The target is a DUF6894 domain-containing protein from Bosea.

Target sequence: MPKYRFMTDDGDTLDLNPDWLDFPDDKAAIREAQRALADMARDSLPDGPHRVMRVVVEVVGGGVVYQASLEFNGEASSDMRAKANAGFAHGNGKLT

Starting nanobody, numbered sequentially along the chain: EVQLVESGGGLVQAGGSLRLSCVASGINISGHALAWYRQPPGNERDWVATIYKEEKYYADSVKGRFTVSRDNAKNTLYLQMNSLEPEDTATYYCWDFQEMIWGQGTLVTVSS

Computed backbone of the complex, before any changes:
Amino acid sequence: MPKYRFMTDDGDTLDLNPDWLDFPDDKAAIREAQRALADMARDSLPDGPHRVMRVVVEVVGGGVVYQASLEFNGEASSDMRAKANAGFAHGNGKLT
Amino acid sequence: EVQLVESGGGLVQAGGSLRLSCVASGINISGHALAWYRQPPGNERDWVATIYKEEKYYADSVKGRFTVSRDNAKNTLYLQMNSLEPEDTATYYCWDFQEMIWGQGTLVTVSS
Repeated sequence: MPKYRFMTDDGDTLDLNPDWLDFPDDKAAIREAQRALADMARDSLPDGPHRVMRVVVEVVGGGVVYQASLEFNGEASSDMRAKANAGFAHGNGKLT
Repeated sequence: EVQLVESGGGLVQAGGSLRLSCVASGINISGHALAWYRQPPGNERDWVATIYKEEKYYADSVKGRFTVSRDNAKNTLYLQMNSLEPEDTATYYCWDFQEMIWGQGTLVTVSS
């Protein structure tokens, strides 16, 4: 079986997971990565107004075959009022 | 904008050495997982090395010959390549895991 590894970031903890795992093909490994993103989203929200969760899939000898992210943006009415009072042009807050 | 810019590539004789640099702008790389990949002509992009905090990981083909390092004050990732072989000929890319971005690449050609 081809060997894959998964690097994940749930917004708080980055896991480089150096271990290679067996999957029948890229499609199976990618499906597992998508599942991991969904699980991170369920487990990590609502820890704040902004969160980015990430996964990267590598195959032995082929490099990165998949990368994906989920981005959460939420604003409570108090946060919206604070932005308006500061005179700040409204942005989504994704800029680094 | 967020950018990674590689430099230091060139033509070198087998057995020689090169040091590649990757300078980040628009982000602070402190605390990021950073990696080097390479794409040999006509082939897919292969993993070379990763650095995260004090942890360093290498592909078997470069272990003992290549060293990855970082200078957070200069916002720069390095790859020291020693004992170069013709098989090391490739375009070398740096990559930031958290930003999910690549540099433009720097070409390394190792002549026999």

All structures and binding effects here are model predictions, so experiments might show something different.

## Round 1: Phe97 to Gly

Does changing the binder's Phe97 to Gly tighten or loosen the modelled complex? It loosens it. This CDR3 ring rests against the target's Met7, Thr8, Asp9, Leu14 and Val56. With glycine there is no reliable binding pose, probably because nothing is left to cover that patch.

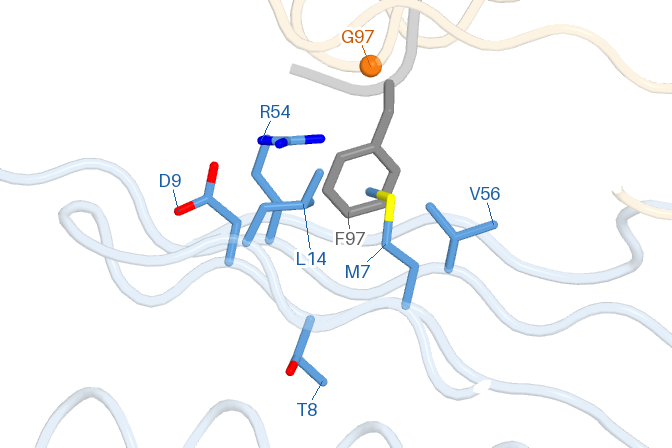
Phe97 to Gly, with the old side chain in gray, the new residue in orange, and target residues including Met7, Leu14 and Val56 in blue. In every panel, a dashed line is a polar contact in that particular model; a bond that most other predictions lack is treated as absent in the text.

## Round 2: Phe97 to Asn

What is the predicted binding outcome of Phe97 to Asn? A reduction. The binder again cannot be placed with confidence, which suggests that a small polar amide is a poor substitute for a ring against the target's greasy Met7 and Val56.

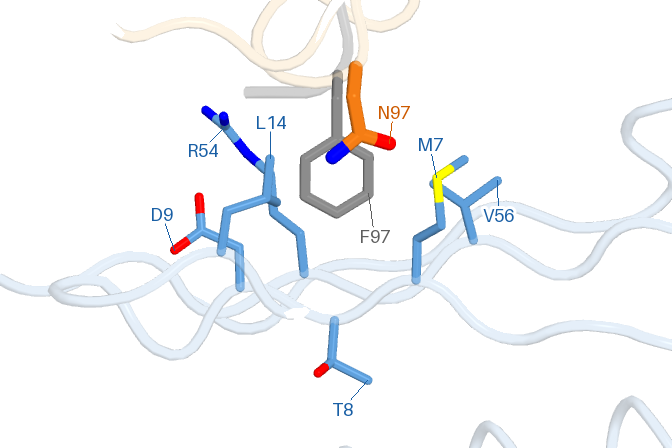
Phe97 to Asn beside target Met7, Leu14 and Val56.

## Round 3: Lys53 to Glu

Is Lys53 to Glu, in CDR2, worth pursuing? Yes, it is predicted to bind better, and it becomes the parent sequence, the base for further substitutions. Neither residue touches the target consistently. Elsewhere, binder Ala33, Glu44 and Tyr57 pick up target Leu16, Gly62 and Asn17, respectively. The charge reversal may act indirectly, but no contact at position 53 explains the gain.

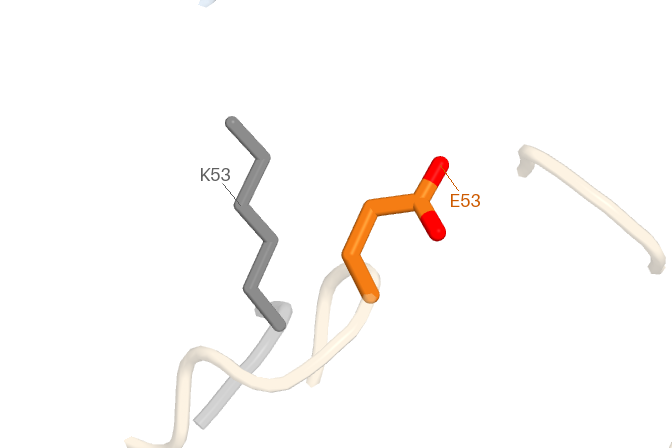
Lys53 to Glu, with no target residue near enough to draw.

## Round 4: Trp95 to Thr

Does Trp95 to Thr retain, exceed or fall short of the parent sequence's predicted binding? It falls far short. The CDR3 tryptophan leans on target Val56, while the threonine variant has no convincing pose. Threonine is probably too small to fill the indole's space.

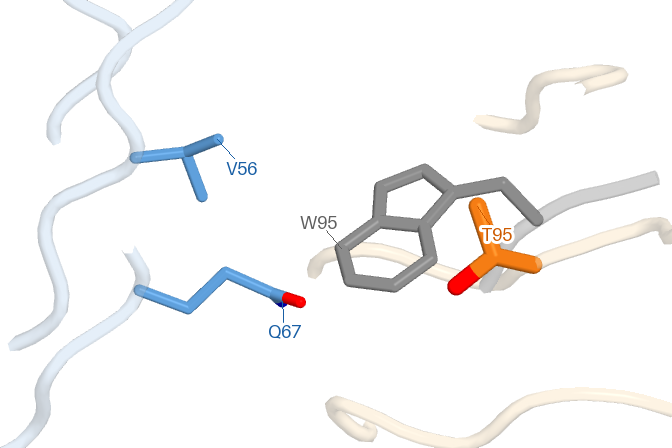
Trp95 to Thr near target Val56 and Gln67.

## Round 5: Gln98 to Trp

How does Gln98 to Trp compare with the parent sequence? It is expected to underperform. Gln98, in CDR3, lies against target Arg54 and forms a backbone hydrogen bond with it. Tryptophan leaves the binding mode uncertain, perhaps because its bulk disturbs that close approach.

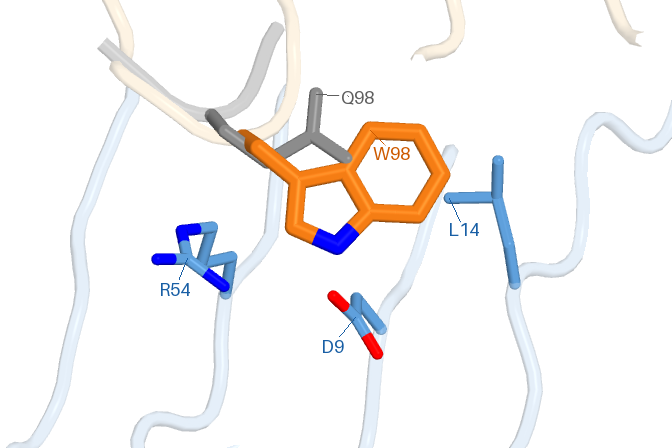
Gln98 to Trp with target Asp9, Leu14 and Arg54.

## Round 6: Gln98 to Tyr

Does Gln98 to Tyr tighten or loosen the computed complex? It loosens it. Glutamine's fit against target Arg54 again gives way to an unreliable pose. Taken with tryptophan, this suggests that a slim, flexible side chain suits the spot better than a ring.

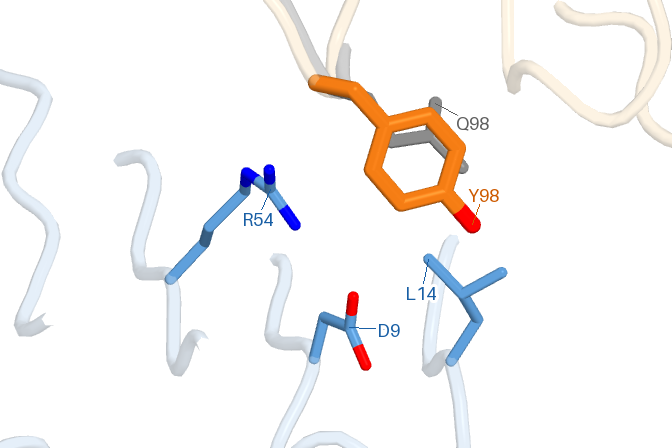
Gln98 to Tyr with target Asp9, Leu14 and Arg54.

## Round 7: Tyr57 to Asn

What does Tyr57 to Asn do to predicted binding? It reduces it. In the parent sequence, this CDR2 tyrosine touches Asn17 in a target loop. The variant cannot be positioned reliably, possibly because asparagine lacks the ring's reach and surface.

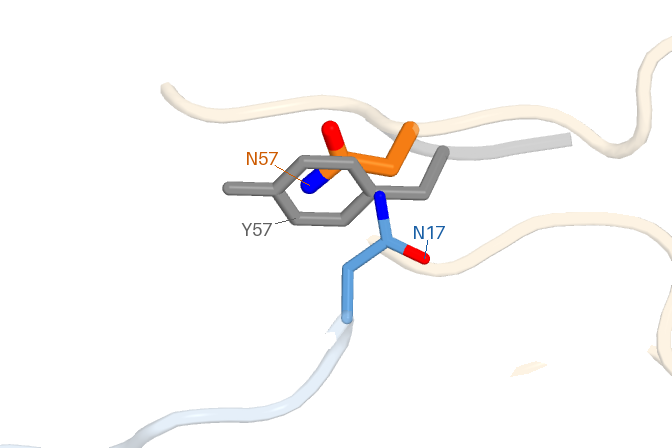
Tyr57 to Asn next to target Asn17.

## Round 8: Phe97 to Tyr

Is Phe97 to Tyr worth keeping? Yes, modelled binding improves, and it joins Glu53 in the parent sequence. The ring stays on target Met7 and Val56, gives up Thr8, Asp9, Leu14, Leu16 and Arg54, and now touches and hydrogen bonds to Glu58. A hydroxyl is a good donor for a carboxylate, which plausibly repays the lost packing.

Other shifts may contribute. Binder Ala33 trades target Leu16 for Leu14, and binder Tyr37 trades packing against target Glu58 for Gly63. Binder Trp47 gains target Trp20, while binder Glu44 leaves target Gly62.

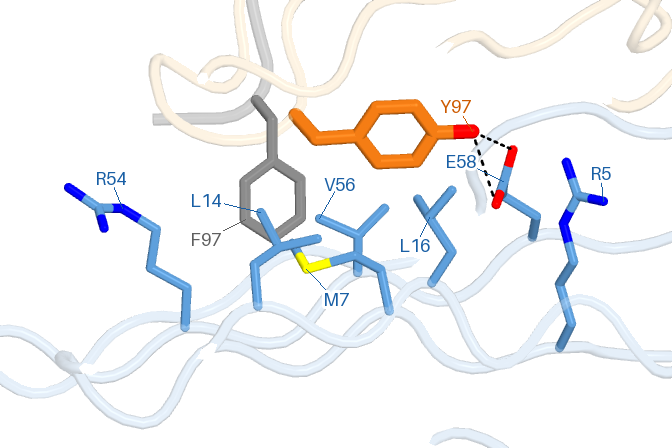
Phe97 to Tyr among target residues including Met7, Val56 and Glu58.

## Round 9: Met100 to Phe

Does Met100 to Phe match, exceed or trail the parent sequence in predicted binding? It exceeds it and is carried forward. The CDR3 methionine touches target Val56 and Gln67, with a backbone hydrogen bond to the latter. Phenylalanine loses that bond but extends the packing to Arg54, Ala68 and Ser69. Its flat face seems to cover these target strands better than a thin chain does.

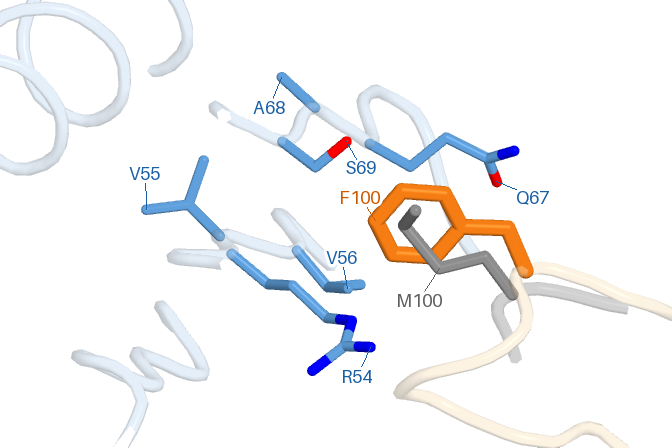
Met100 to Phe against target Arg54, Val56, Gln67, Ala68 and Ser69.

## Round 10: Trp95 to Tyr

How does Trp95 to Tyr fare against the parent sequence? It is predicted to outperform it, and the substitution stays. Tyrosine preserves tryptophan's contacts with target Val56 and Val64 and adds a hydrogen bond to Gln67. Binder Phe100 also gains a backbone hydrogen bond to that glutamine. The likely benefit is extra polar bonding with the valines still covered.

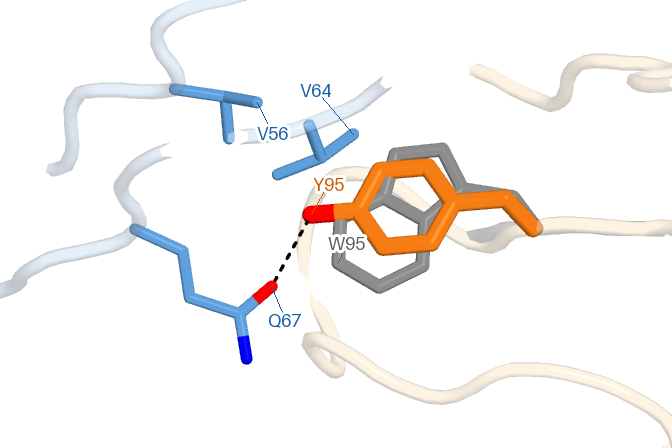
Trp95 to Tyr beside target Val56, Val64 and Gln67.

## Round 11: Ser30 to Glu

Does Ser30 to Glu tighten or loosen the modelled complex? Neither: it is about the same, so the parent sequence keeps serine. Neither side chain makes lasting contact from this CDR1 position, which probably explains why the added charge matters so little.

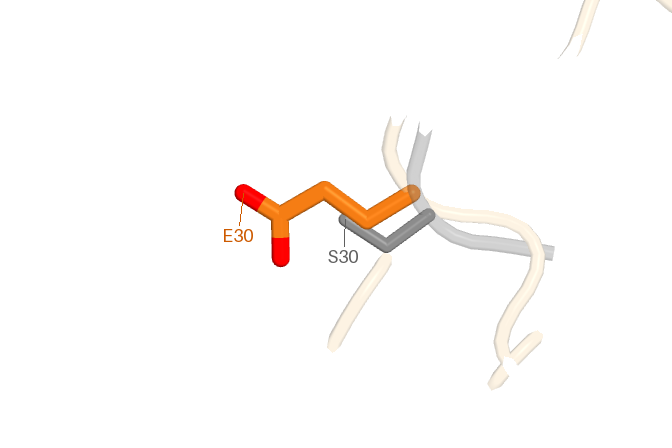
Ser30 to Glu, with no target residue within drawing range.

## Round 12: Phe100 to Leu

What is the computed binding outcome of Phe100 to Leu? A large reduction. Leucine keeps the backbone hydrogen bond to target Gln67 and still touches Gln67 and Ala68, but loses Arg54, Val56 and Ser69. A new contact between binder Asp46 and target Gly61 does not compensate. Hydrophobicity alone appears insufficient without the ring's breadth.

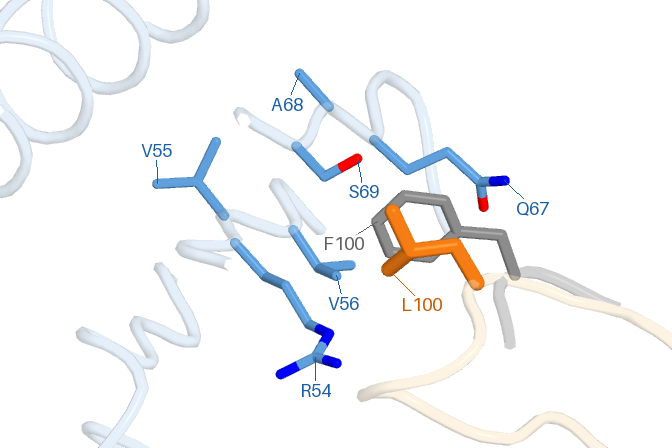
Phe100 to Leu near target Arg54, Val56, Gln67, Ala68 and Ser69.

## Round 13: Tyr57 to Thr

Is Tyr57 to Thr worth pursuing? No, it is predicted to bind worse. Tyrosine now sits against the target loop's Leu16 and Pro18, whereas threonine only grazes target Arg5. Like asparagine, it seems too short to engage the loop.

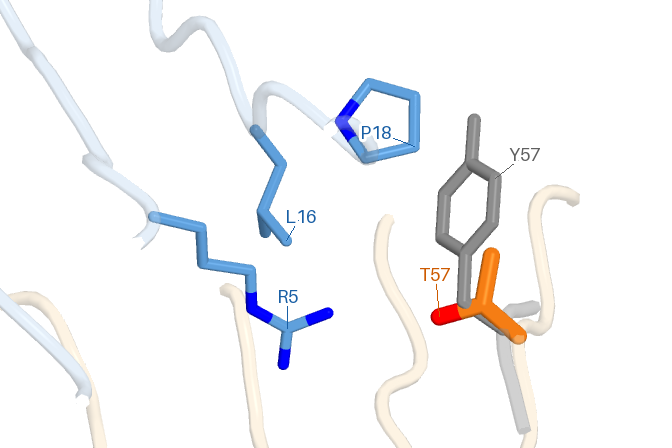
Tyr57 to Thr with target Arg5, Leu16 and Pro18.

## Round 14: Tyr95 to Lys

Does Tyr95 to Lys retain, exceed or fall short of the parent sequence's modelled binding? It falls far short. Tyrosine covers target Val56 and Val64 and bonds to Gln67, while lysine yields no dependable pose. A flexible, charged chain is probably costly to bury against valines.

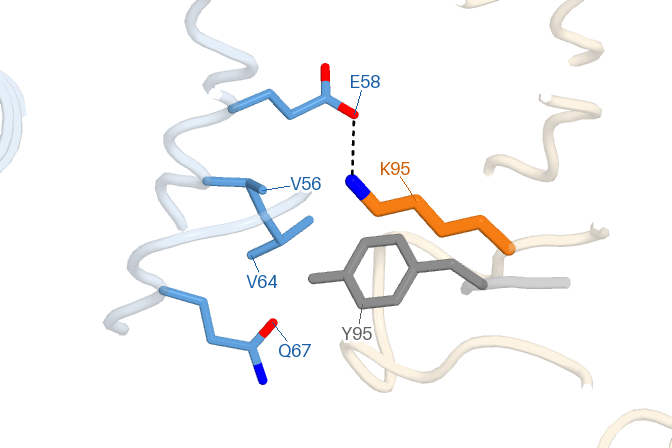
Tyr95 to Lys near target Val56, Glu58, Val64 and Gln67.

## Round 15: Tyr97 to Trp

How does Tyr97 to Trp measure up to the parent sequence? It is expected to underperform by a wide margin. Tryptophan holds only target Met7, losing Val56 and Glu58, hydrogen bond included. Binder Tyr95 also slips off target Val56, although binder Asp46 gains target Gly61. The larger ring may fit poorly enough to disturb its neighbour.

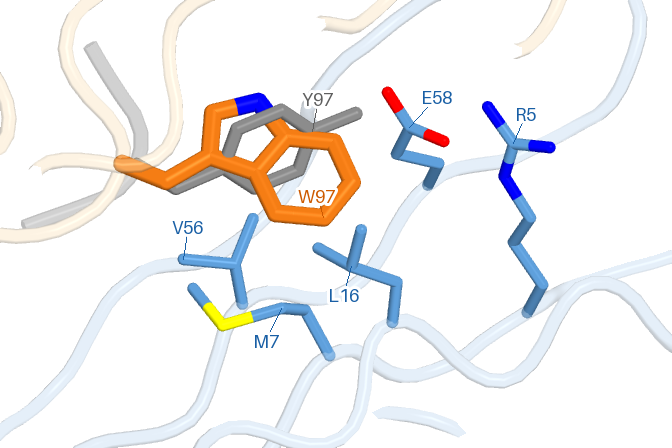
Tyr97 to Trp among target residues including Met7, Val56 and Glu58.

## Round 16: Phe100 to Thr

Does Phe100 to Thr tighten or loosen the predicted complex? It loosens it greatly. Phenylalanine spans the target strands carrying Val56 and Gln67, and with threonine no trustworthy pose emerges. A short, branched side chain presumably cannot bridge them.

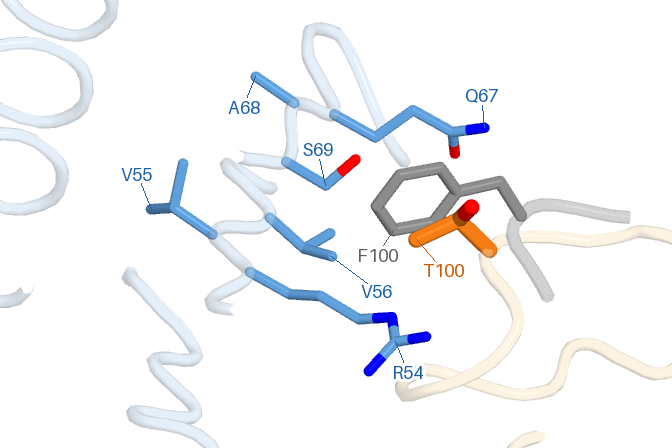
Phe100 to Thr beside target Arg54, Val56, Gln67 and Ser69.

## Round 17: Phe100 to Ala

What happens to predicted binding with Phe100 to Ala? It drops sharply. Trimming the side chain to a methyl removes the ring that covers target Arg54, Val56 and Gln67 through Ser69, and the binder's placement becomes uncertain. This again points to a need for broad coverage.

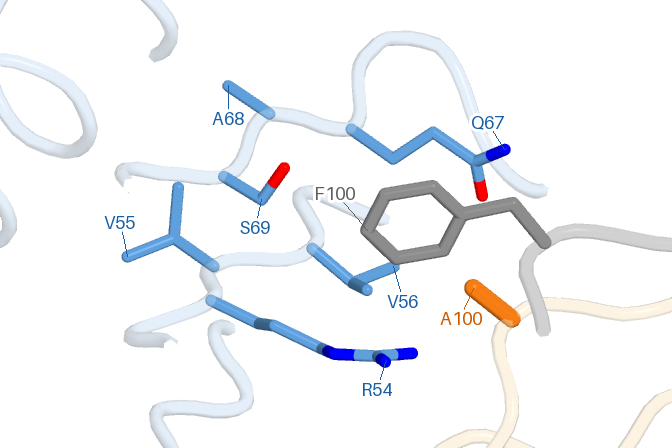
Phe100 to Ala beside target Arg54, Val56, Gln67 and Ser69.

## What this target wants

The best design combines Lys53 to Glu, Trp95 to Tyr, Phe97 to Tyr and Met100 to Phe. It is predicted to bind far better than the starting nanobody, with moderate confidence in the modelled interface.

Final sequence: EVQLVESGGGLVQAGGSLRLSCVASGINISGHALAWYRQPPGNERDWVATIYEEEKYYADSVKGRFTVSRDNAKNTLYLQMNSLEPEDTATYYCYDYQEFIWGQGTLVTVSS

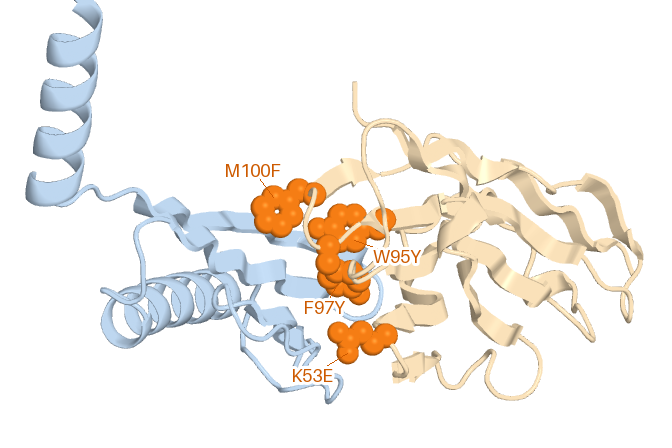
The whole final complex, with the target in pale blue, the binder in pale orange, and side chains that differ from the start as orange spheres.

The predictions favor CDR3 aromatics fitted to the target's strands around Val56. Binder positions 95 and 97 do best with tyrosine, which pairs hydrophobic packing with hydrogen bonds to target Gln67 and Glu58, respectively. Position 100 does best with phenylalanine lying across the strands. Around that core, the predictions favor keeping binder Gln98 against target Arg54 and binder Tyr57 on the target's Leu16 and Pro18. Glutamate is preferred to lysine at position 53, for unclear reasons.

The substitutions to avoid, by these predictions, are non-aromatic residues at binder positions 57, 95, 97 and 100, with especially large losses at 95 and 100. Extra bulk can also hurt, as tryptophan at 97 and either tryptophan or tyrosine at 98 all weaken modelled binding.